Nanobody variants against a DUF3775 domain-containing protein

The target is a DUF3775 domain-containing protein from Pseudomonadota.

Target sequence: MLDISNAKIAQVIMLSREGKMAEGQLHGFIANLNEDEQASLVAVMWIGREDFDPEDLAEAKRTALAEASAPTEEYLSNQPLLADYLESGLDALGVDVTEAEADVMRR

Starting nanobody, numbered sequentially along the chain: EVQLVESGGRLVRTGGSLRLSCAASGRTFSLAVVGWFRQAPGKEREVVAAIKSKSGKTWHADFVKGRFTISRDNAKNTVYLQMNSLKPEDTAVYYCAAERKIYGVDPLAYWGQGTQVTVSS

The two are predicted to dock like this:
Amino acid sequence: MLDISNAKIAQVIMLSREGKMAEGQLHGFIANLNEDEQASLVAVMWIGREDFDPEDLAEAKRTALAEASAPTEEYLSNQPLLADYLESGLDALGVDVTEAEADVMRR
Amino acid sequence: EVQLVESGGRLVRTGGSLRLSCAASGRTFSLAVVGWFRQAPGKEREVVAAIKSKSGKTWHADFVKGRFTISRDNAKNTVYLQMNSLKPEDTAVYYCAAERKIYGVDPLAYWGQGTQVTVSS
């Protein structure tokens, strides 16, 4: 279903919520993800933004790969509500990242 | 080609209320989210509230919850920010901005010119 681990999505959420202080870390973390991971991340964000229904995750991932006109890290790190979109998208997909987010915060 | 025009900013006293408007024109069907941002002198721009175009679901920053409410009128292609219980800390230029649905380098491709809100003590 998703080609990216819950822990990696949680890391993106946490870095995004740290704002400007973690901007370089967020950018670098996303840039080092592989293409399938990046497409999954964009698809989750689009589901949270309600551009796609959760049932259409596969189509959203294909669209993210096909429509990649810019580096994913640039696209996502410029989203001011990235964390909220990702959380909403995971909730719509039935994914619970609360424990992964707690572990990331304790590091 | 979406144009966003803010209006309604002015000087108000602490505790007062103000309603900002953001009129959208052009290809408004291409927008995913419309939001309000603000920037005070010497501070970074921050998101205040947002509304999802499809569902109408809203989001508000913690520092304005209970005081500010984003809403919309689809017939007028207008998004509002009702600001109550205003504080001097709310003094800023308020911007309307929109996220487009299409993948691109700058997801906040559309911005208004800004409207000044000043809250006097």
């Amino acid at each position: 279903m998703l080609d990216i681990s819950n822990a990696k999505i949680a890391q993106v959420i946490m870095l995004s919520r740290e704002g400007k202080m973690a901007e370089g870390q967020l950018h670098g973390f996303i840039a080092n993800l592989n293409e399938d991971e990046q497409a999954s991340l964009v698809a989750v964000m689009w589901i949270g933004r309600e551009d796609f229904d959760p049932e259409d995750l596969a189509e959203a991932k294909r669209t993210a790969l096909a429509e990649a006109s810019a580096p994913t890290e640039e696209y996502l790190s410029n989203q001011p509500l990235l964390a909220d979109y990702l959380e909403s998208g995971l909730d719509a997909l039935g994914v619970d990242v609360t424990e992964a987010e707690a572990d990331v915060m304790r590091r | 080609e979406v144009q966003l025009v803010e209006s309604g900013g002015r000087l108000v006293r602490t505790g007062g209320s103000l309603r900002l408007s953001c009129a959208a024109s052009g290809r408004t069907f291409s927008l995913a989210v419309v939001g309000w941002f603000r920037q005070a002198p010497g501070k970074e721009r921050e998101v205040v509230a947002a509304i999802k175009s499809k569902s109408g679901k809203t989001w508000h920053a913690d520092f304005v919850k209970g005081r500010f409410t984003i809403s919309r009128d689809n017939a007028k292609n207008t998004v509002y920010l009702q600001m109550n219980s205003l504080k001097p800390e709310d003094t800023a230029v308020y911007y309307c901005a929109a996220e487009r649905k299409i993948y691109g380098v700058d997801p906040l491709a559309y911005w208004g010119q800004g409207t000044q809100v000043t809250v006097s003590s």

All structures and binding verdicts here are computed predictions, with no experiment behind them.

1. The p.Arg100Lys, p.Gly104Ser mutant is compared with the starting design, and its predicted binding is worse. In the binder's CDR3, Arg100 only grazes target Arg49 and Gly104 has no steady partner. The mutant cannot be placed reliably, so contacts do not explain the drop.

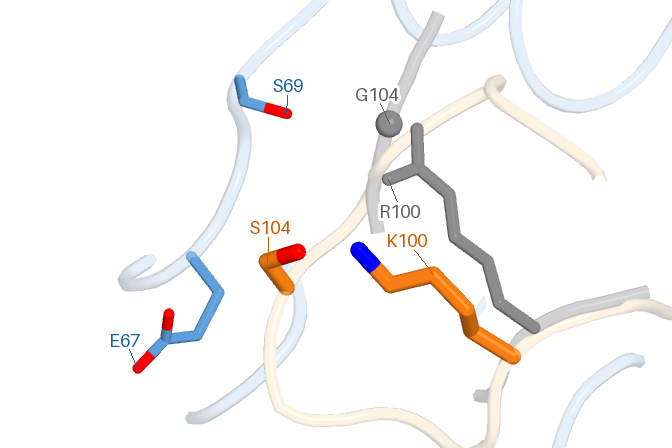
p.Arg100Lys and p.Gly104Ser with target Glu67 and Ser69, showing old side chains in gray, new ones in orange and target residues in blue. Only one of the repeated predictions is pictured each time, with dashes for its possible hydrogen bonds; only those that persist from model to model count as bonds in the text.

2. With p.Ala32Tyr in CDR1 and p.Lys52Arg in CDR2, the complex is predicted to form far less readily. Binder Ala32 rests against target Arg49, while Lys52 makes a salt bridge to target Glu50 and a hydrogen bond to the Gly48 backbone. The new pose is uncertain, but either larger side chain may crowd this patch.

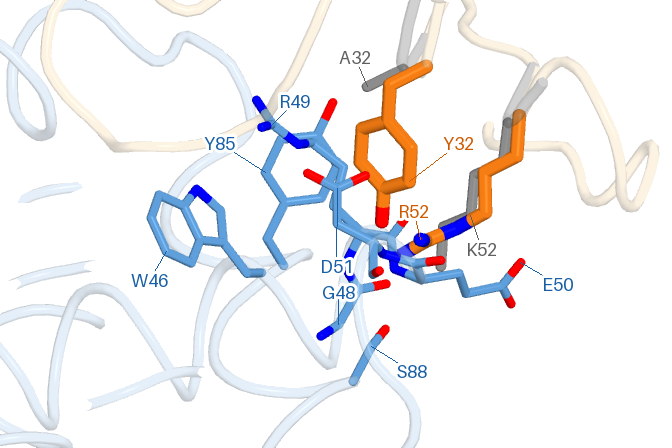
p.Ala32Tyr and p.Lys52Arg overlaid on the earlier pose, with target Gly48, Arg49 and Glu50.

3. Taken together, p.Lys54Ser, p.Gly104Ser and p.Pro107Tyr appear to strongly disfavor binding in the model. CDR2 Lys54 originally pairs with target Asp53, and CDR3 Pro107 lies against target Tyr75 and Asn78. No dependable pose emerges. Losing the charge or proline's rigidity could be responsible.

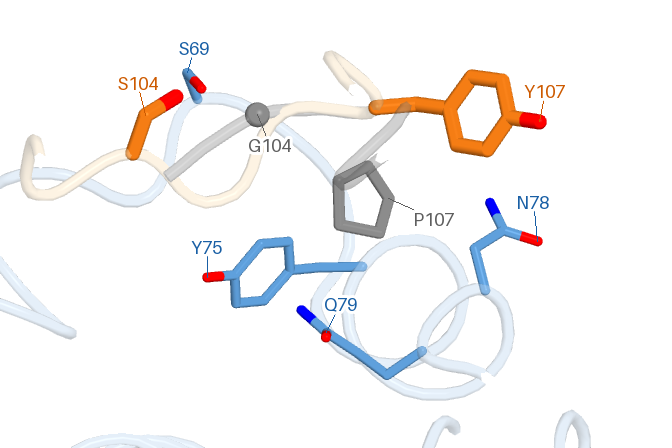
p.Pro107Tyr and p.Gly104Ser overlaid on the earlier pose, with target Tyr75, Asn78 and Gln79.

4. For p.Ala32Ser with p.Pro107Ser, the computed effect on binding is very unfavorable. Both put a hydroxyl where the binder had nonpolar packing, against target Arg49 and against Tyr75 and Asn78 respectively. That may suit these surfaces poorly, though the new contacts are unresolved.

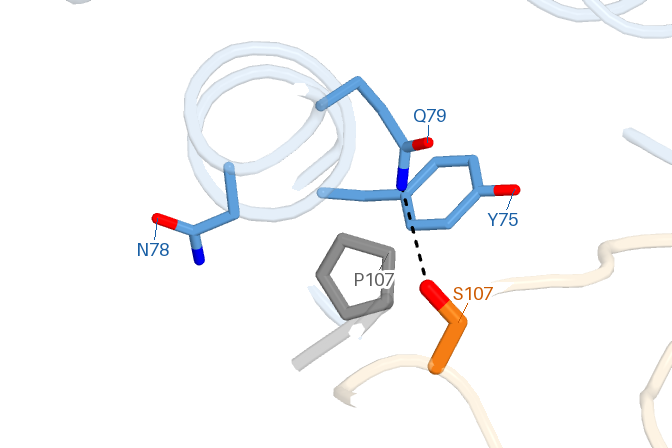
p.Pro107Ser with target Tyr75, Asn78 and Gln79.

5. The pair p.Ser55Gly and p.Gly104Met is expected to weaken the complex greatly. CDR2 Ser55 hydrogen-bonds to target Glu50, and glycine has no hydroxyl to offer. Methionine adds bulk at a CDR3 position with no steady contact. Without a trustworthy pose, either remains a suspect.

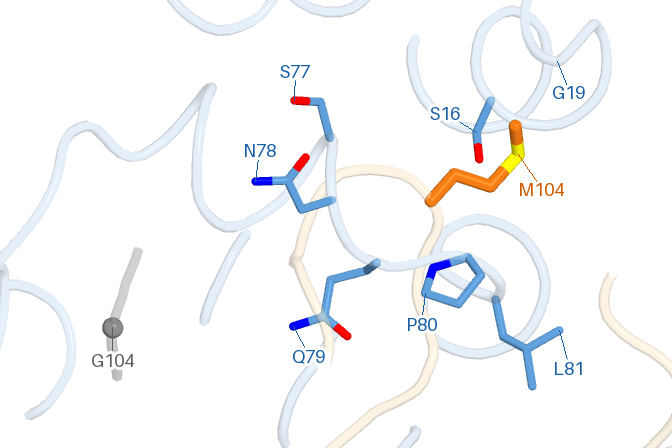
p.Gly104Met overlaid on the earlier pose, with target Asn78, Gln79 and Pro80.

6. Set against the starting design, the p.Tyr103Trp, p.Gly104Ser mutant is predicted to bind far worse. CDR3 Tyr103 leans on target Glu67. The larger indole may fit badly there, but the model settles on no clear arrangement.

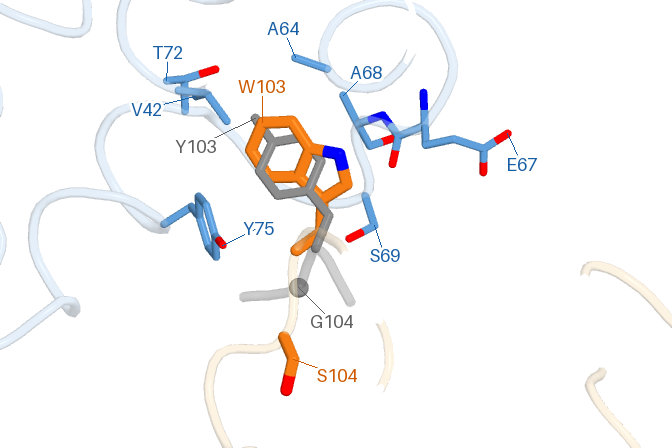
p.Tyr103Trp and p.Gly104Ser with target Val42, Glu67 and Tyr75.

7. After p.Lys101Gly, p.Tyr103Arg and p.Pro107Leu, the modelled complex forms much less readily. Binder Lys101 only brushes target Arg49 and Asp51, whereas the rings of binder Tyr103 and Pro107 supply real packing. Removing both rings plausibly unsettles CDR3, and the mutant's placement is doubtful.

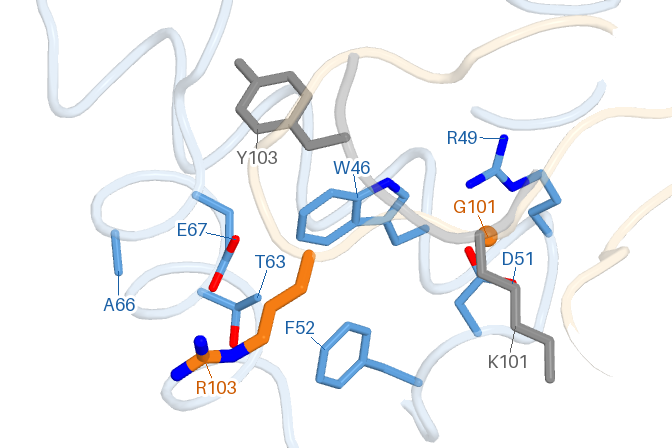
p.Tyr103Arg and p.Lys101Gly overlaid on the earlier pose, with target Arg49, Asp51 and Glu67.

8. As a pair, p.Ala50Ile and p.Glu99Leu appear to disfavor predicted binding heavily. CDR2 Ala50 hardly reaches target Leu81, but CDR3 Glu99 forms a salt bridge with target Arg49 and both packs against and hydrogen-bonds to Tyr85. No reliable pose results. Leucine can make neither polar interaction, which is a likely cost.

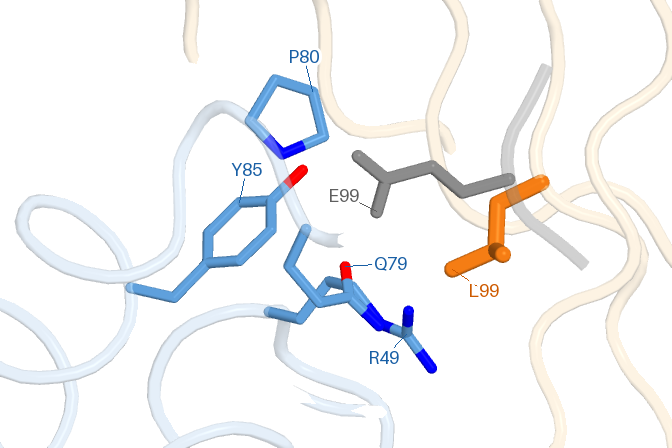
p.Glu99Leu overlaid on the earlier pose, with target Arg49 and Tyr85.

9. The computed effect of p.Ala50Trp, p.Trp59Tyr and p.Leu108Trp is unfavorable for binding. CDR2 Trp59 covers target Leu81 and Asp84, hydrogen-bonding to the latter, and CDR3 Leu108 meets target Pro80. Redistributing aromatic bulk may spoil this fit, although the new geometry is uncertain.

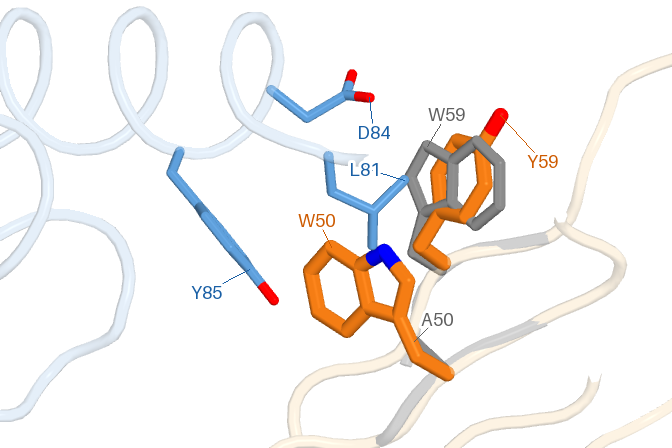
p.Trp59Tyr and p.Ala50Trp overlaid on the earlier pose, with target Leu81, Asp84 and Tyr85.

10. Combining p.Tyr103Trp and p.Pro107Val is expected to weaken the complex. The original residues sit against target Glu67, Tyr75 and Asn78, and their replacements cannot be located with confidence. Keeping aromatic and nonpolar character is apparently not enough.

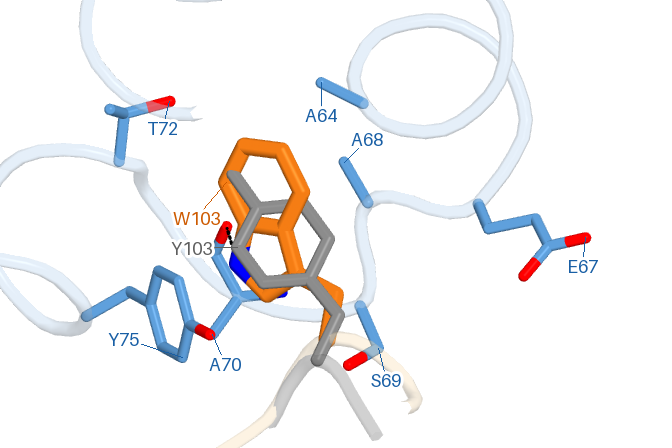
p.Tyr103Trp with target Glu67, Ala68 and Tyr75.

11. The p.Val33Pro, p.Leu108Met mutant is judged worse than the start in predicted binding. CDR1 Val33 contacts target Arg49 and Tyr85. Proline could distort that loop, and methionine offers target Pro80 a more flexible partner, but there is no firm pose to check either idea.

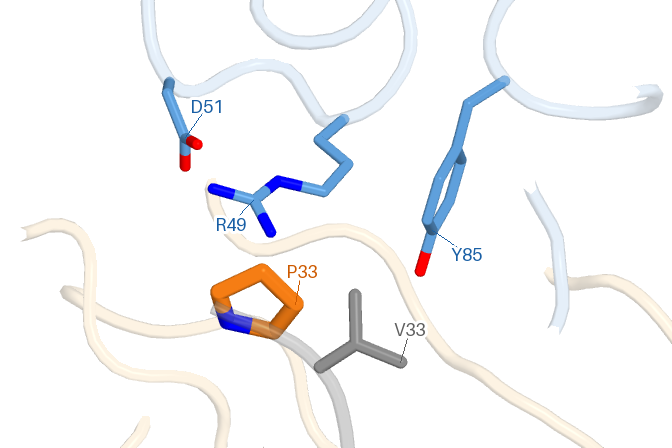
p.Val33Pro with target Arg49, Asp51 and Tyr85.

12. With p.Ser55Lys and p.Leu108Asp, the complex is predicted to form far less readily. The binder loses the hydroxyl facing target Glu50 and puts a charge where leucine met target Pro80. Burying a carboxylate there would probably be costly, though the pose is unresolved. The start remains the best design so far.

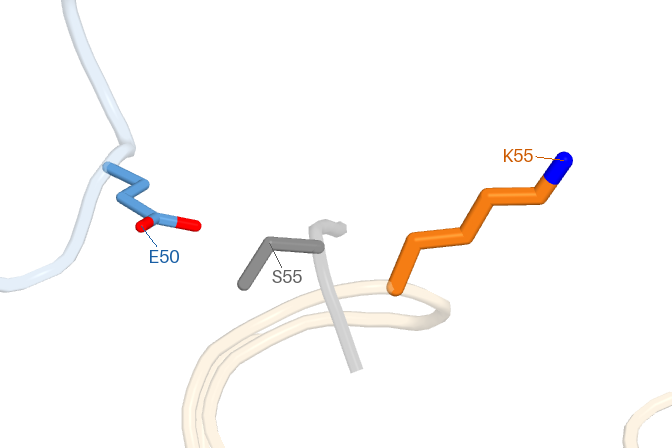
p.Ser55Lys overlaid on the earlier pose, with target Glu50.

13. Taken together, p.Gly104Ser and p.Leu108Ile appear to favor binding in the model. Binder Ser104 lightly touches target Ser69 and Tyr75, and Ile108 keeps the packing on target Pro80. Binder Lys101 and Tyr103 gain contacts with target Asp51 and Val42 respectively, suggesting a better seated CDR3. Ser104 also occurs in three losing mutants, and neither replacement is tested alone. Both carry forward.

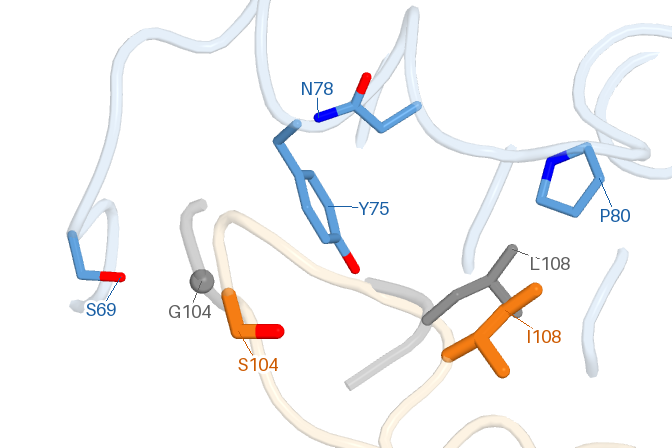
p.Gly104Ser and p.Leu108Ile with target Ser69, Tyr75 and Pro80.

14. For p.Glu99Asp with p.Ile108Tyr, the predicted effect is very unfavorable against the best design so far. Aspartate keeps the charge but may be too short for target Arg49 and Tyr85, while tyrosine may be too large beside target Pro80. No convincing pose distinguishes these explanations.

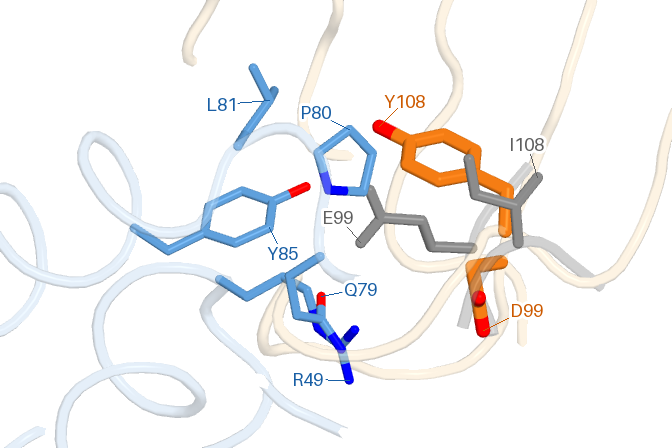
p.Glu99Asp and p.Ile108Tyr overlaid on the earlier pose, with target Arg49, Pro80 and Tyr85.

15. The replacements p.Ser55Thr and p.Ser104Asn are expected to weaken the complex severely. Binder Ser55 holds target Glu50 through backbone and side-chain hydrogen bonds, whereas Ser104 only skims the target. Threonine's extra methyl might disturb those bonds, but the mutant's contacts cannot be established.

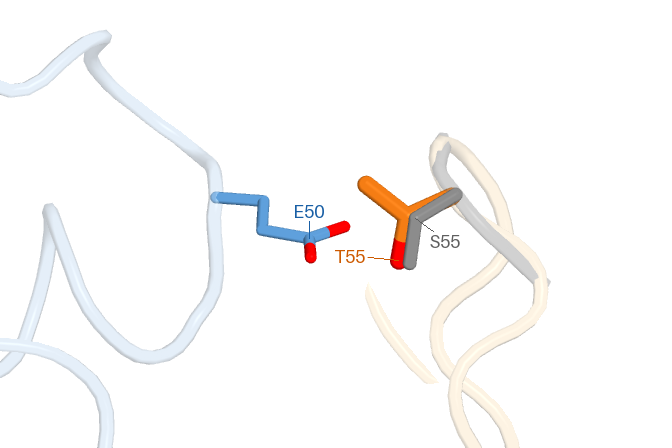
p.Ser55Thr overlaid on the earlier pose, with target Glu50.

16. Compared with the best design so far, the p.Ile102Gly, p.Ser104Lys mutant has far better predicted binding. CDR3 Ile102 merely grazes target Tyr75, but the Gly102 backbone hydrogen-bonds to target Arg49, Asp51 and Tyr75. Shedding the side chain probably lets the main chain approach, though the two replacements are not separated. Binder Lys104 just brushes target Tyr75 and Gln79. Binder Tyr103 trades contacts with target Val42 and Thr72 for a hydrogen bond to the Ala70 backbone, and binder Pro107 reaches target Pro80. Both replacements are kept.

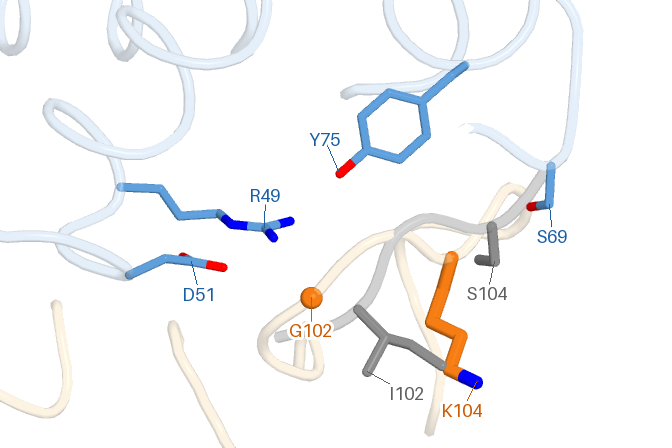
p.Ile102Gly and p.Ser104Lys with target Arg49, Asp51 and Tyr75.

17. After p.Ser55Lys and p.Val105Ser, the modelled complex forms far less readily. Binder Lys55 keeps the backbone bond to target Glu50 and gains a salt bridge to Asp53, but serine's side-chain bond is gone. CDR3 position 105 stays marginal. Despite added packing elsewhere, binder Val33, Lys52 and Lys101 lose contacts with target Tyr85, Ser88 and Asp51 respectively. These losses may outweigh the new charge pair.

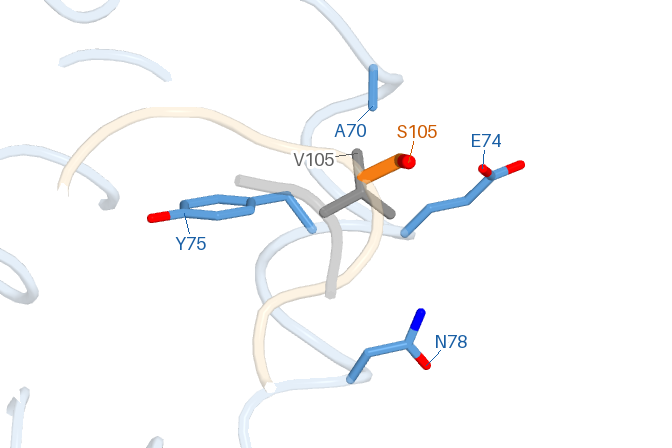
p.Val105Ser with target Ala70, Tyr75 and Asn78.

18. Jointly, p.Tyr103Phe and p.Pro107Val appear to disfavor predicted binding. Binder Tyr103 nestles among target Trp46, Glu67, Ala68 and Tyr75 and bonds to the Ala70 backbone, while Phe103 scarcely reaches Trp46. The hydroxyl may therefore help seat the ring. Binder Val107 still packs, exchanging target Pro80 for Tyr75, but hydrogen bonds from binder Lys52 to target Ser88 and binder Gly102 to target Arg49 disappear.

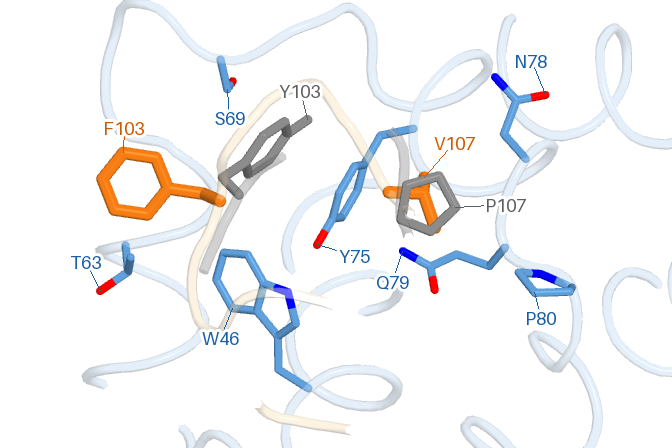
p.Tyr103Phe and p.Pro107Val with target Trp46, Tyr75 and Asn78.

19. The set p.Arg100Lys, p.Lys104Ser and p.Val105Lys is expected to strengthen the complex. The binder's Lys100 backbone now hydrogen-bonds to target Arg49, while binder Ser104 makes only slight contact and Lys105 has no steady partner. Binder Tyr103 adds packing on target Val42 and Ala64, moving its hydrogen bond from the Ala70 backbone to that of Ala64. Binder Pro107 lets go of target Gln79 and Pro80. The gain may come from a shift of the loop, and all three replacements are kept.

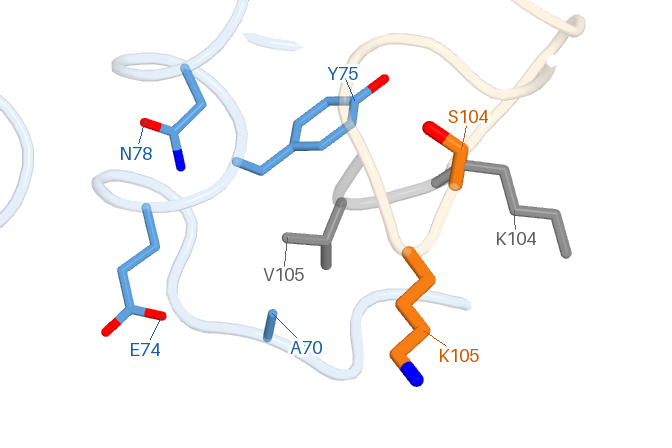
p.Val105Lys and p.Lys104Ser with target Ala70, Glu74, Tyr75 and Asn78.

The best design overall is mutant 19, with a confidently modelled interface and far better predicted binding than the start. Its net replacements all lie in CDR3: p.Arg100Lys, p.Ile102Gly, p.Gly104Ser, p.Val105Lys and p.Leu108Ile.

Final sequence: EVQLVESGGRLVRTGGSLRLSCAASGRTFSLAVVGWFRQAPGKEREVVAAIKSKSGKTWHADFVKGRFTISRDNAKNTVYLQMNSLKPEDTAVYYCAAEKKGYSKDPIAYWGQGTQVTVSS

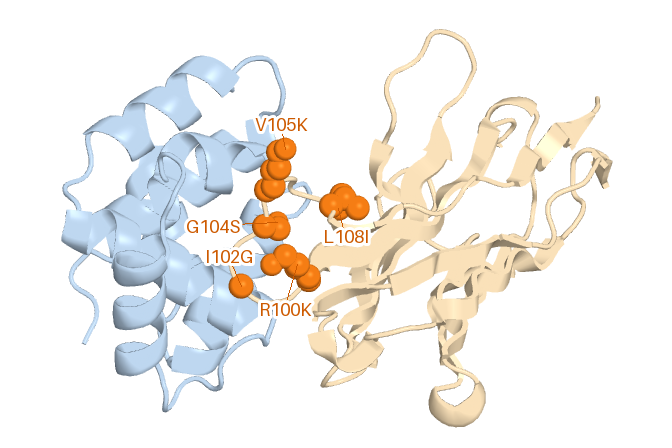
The final complex, with the target pale blue, the binder pale orange and side chains that differ from the start as orange spheres.

So what does this target want? Every mutant combines replacements, so preferences at single positions are inferences. Around target residues 48 to 53, the predictions favor precisely placed polar groups: binder Glu99 for Arg49 and nearby Tyr85, Lys52 and Ser55 for Glu50, and Lys54 for Asp53. Small binder residues, Ala32 and Val33, pack against target Arg49, and glycine at binder position 102 offers its backbone to target Arg49, Asp51 and Tyr75.

Elsewhere they favor binder Tyr103, with its hydroxyl, in the patch lined by target Val42, Trp46, Ala64 and Tyr75, and binder Pro107 against target Asn78. Target Pro80 takes nonpolar partners in framework Phe37 and CDR3 Ile108, and target Leu81 takes framework Val47 and CDR2 Trp59. Framework Glu44, never varied, pairs with target Lys20. Binder positions 104 and 105 contribute little direct contact.

The predictions argue against combinations that shorten or neutralize binder Glu99, replace Ser55, Tyr103 or Pro107, enlarge Ala32, or put a carboxylate or large aromatic at 108. Even conservative swaps at these positions deserve caution.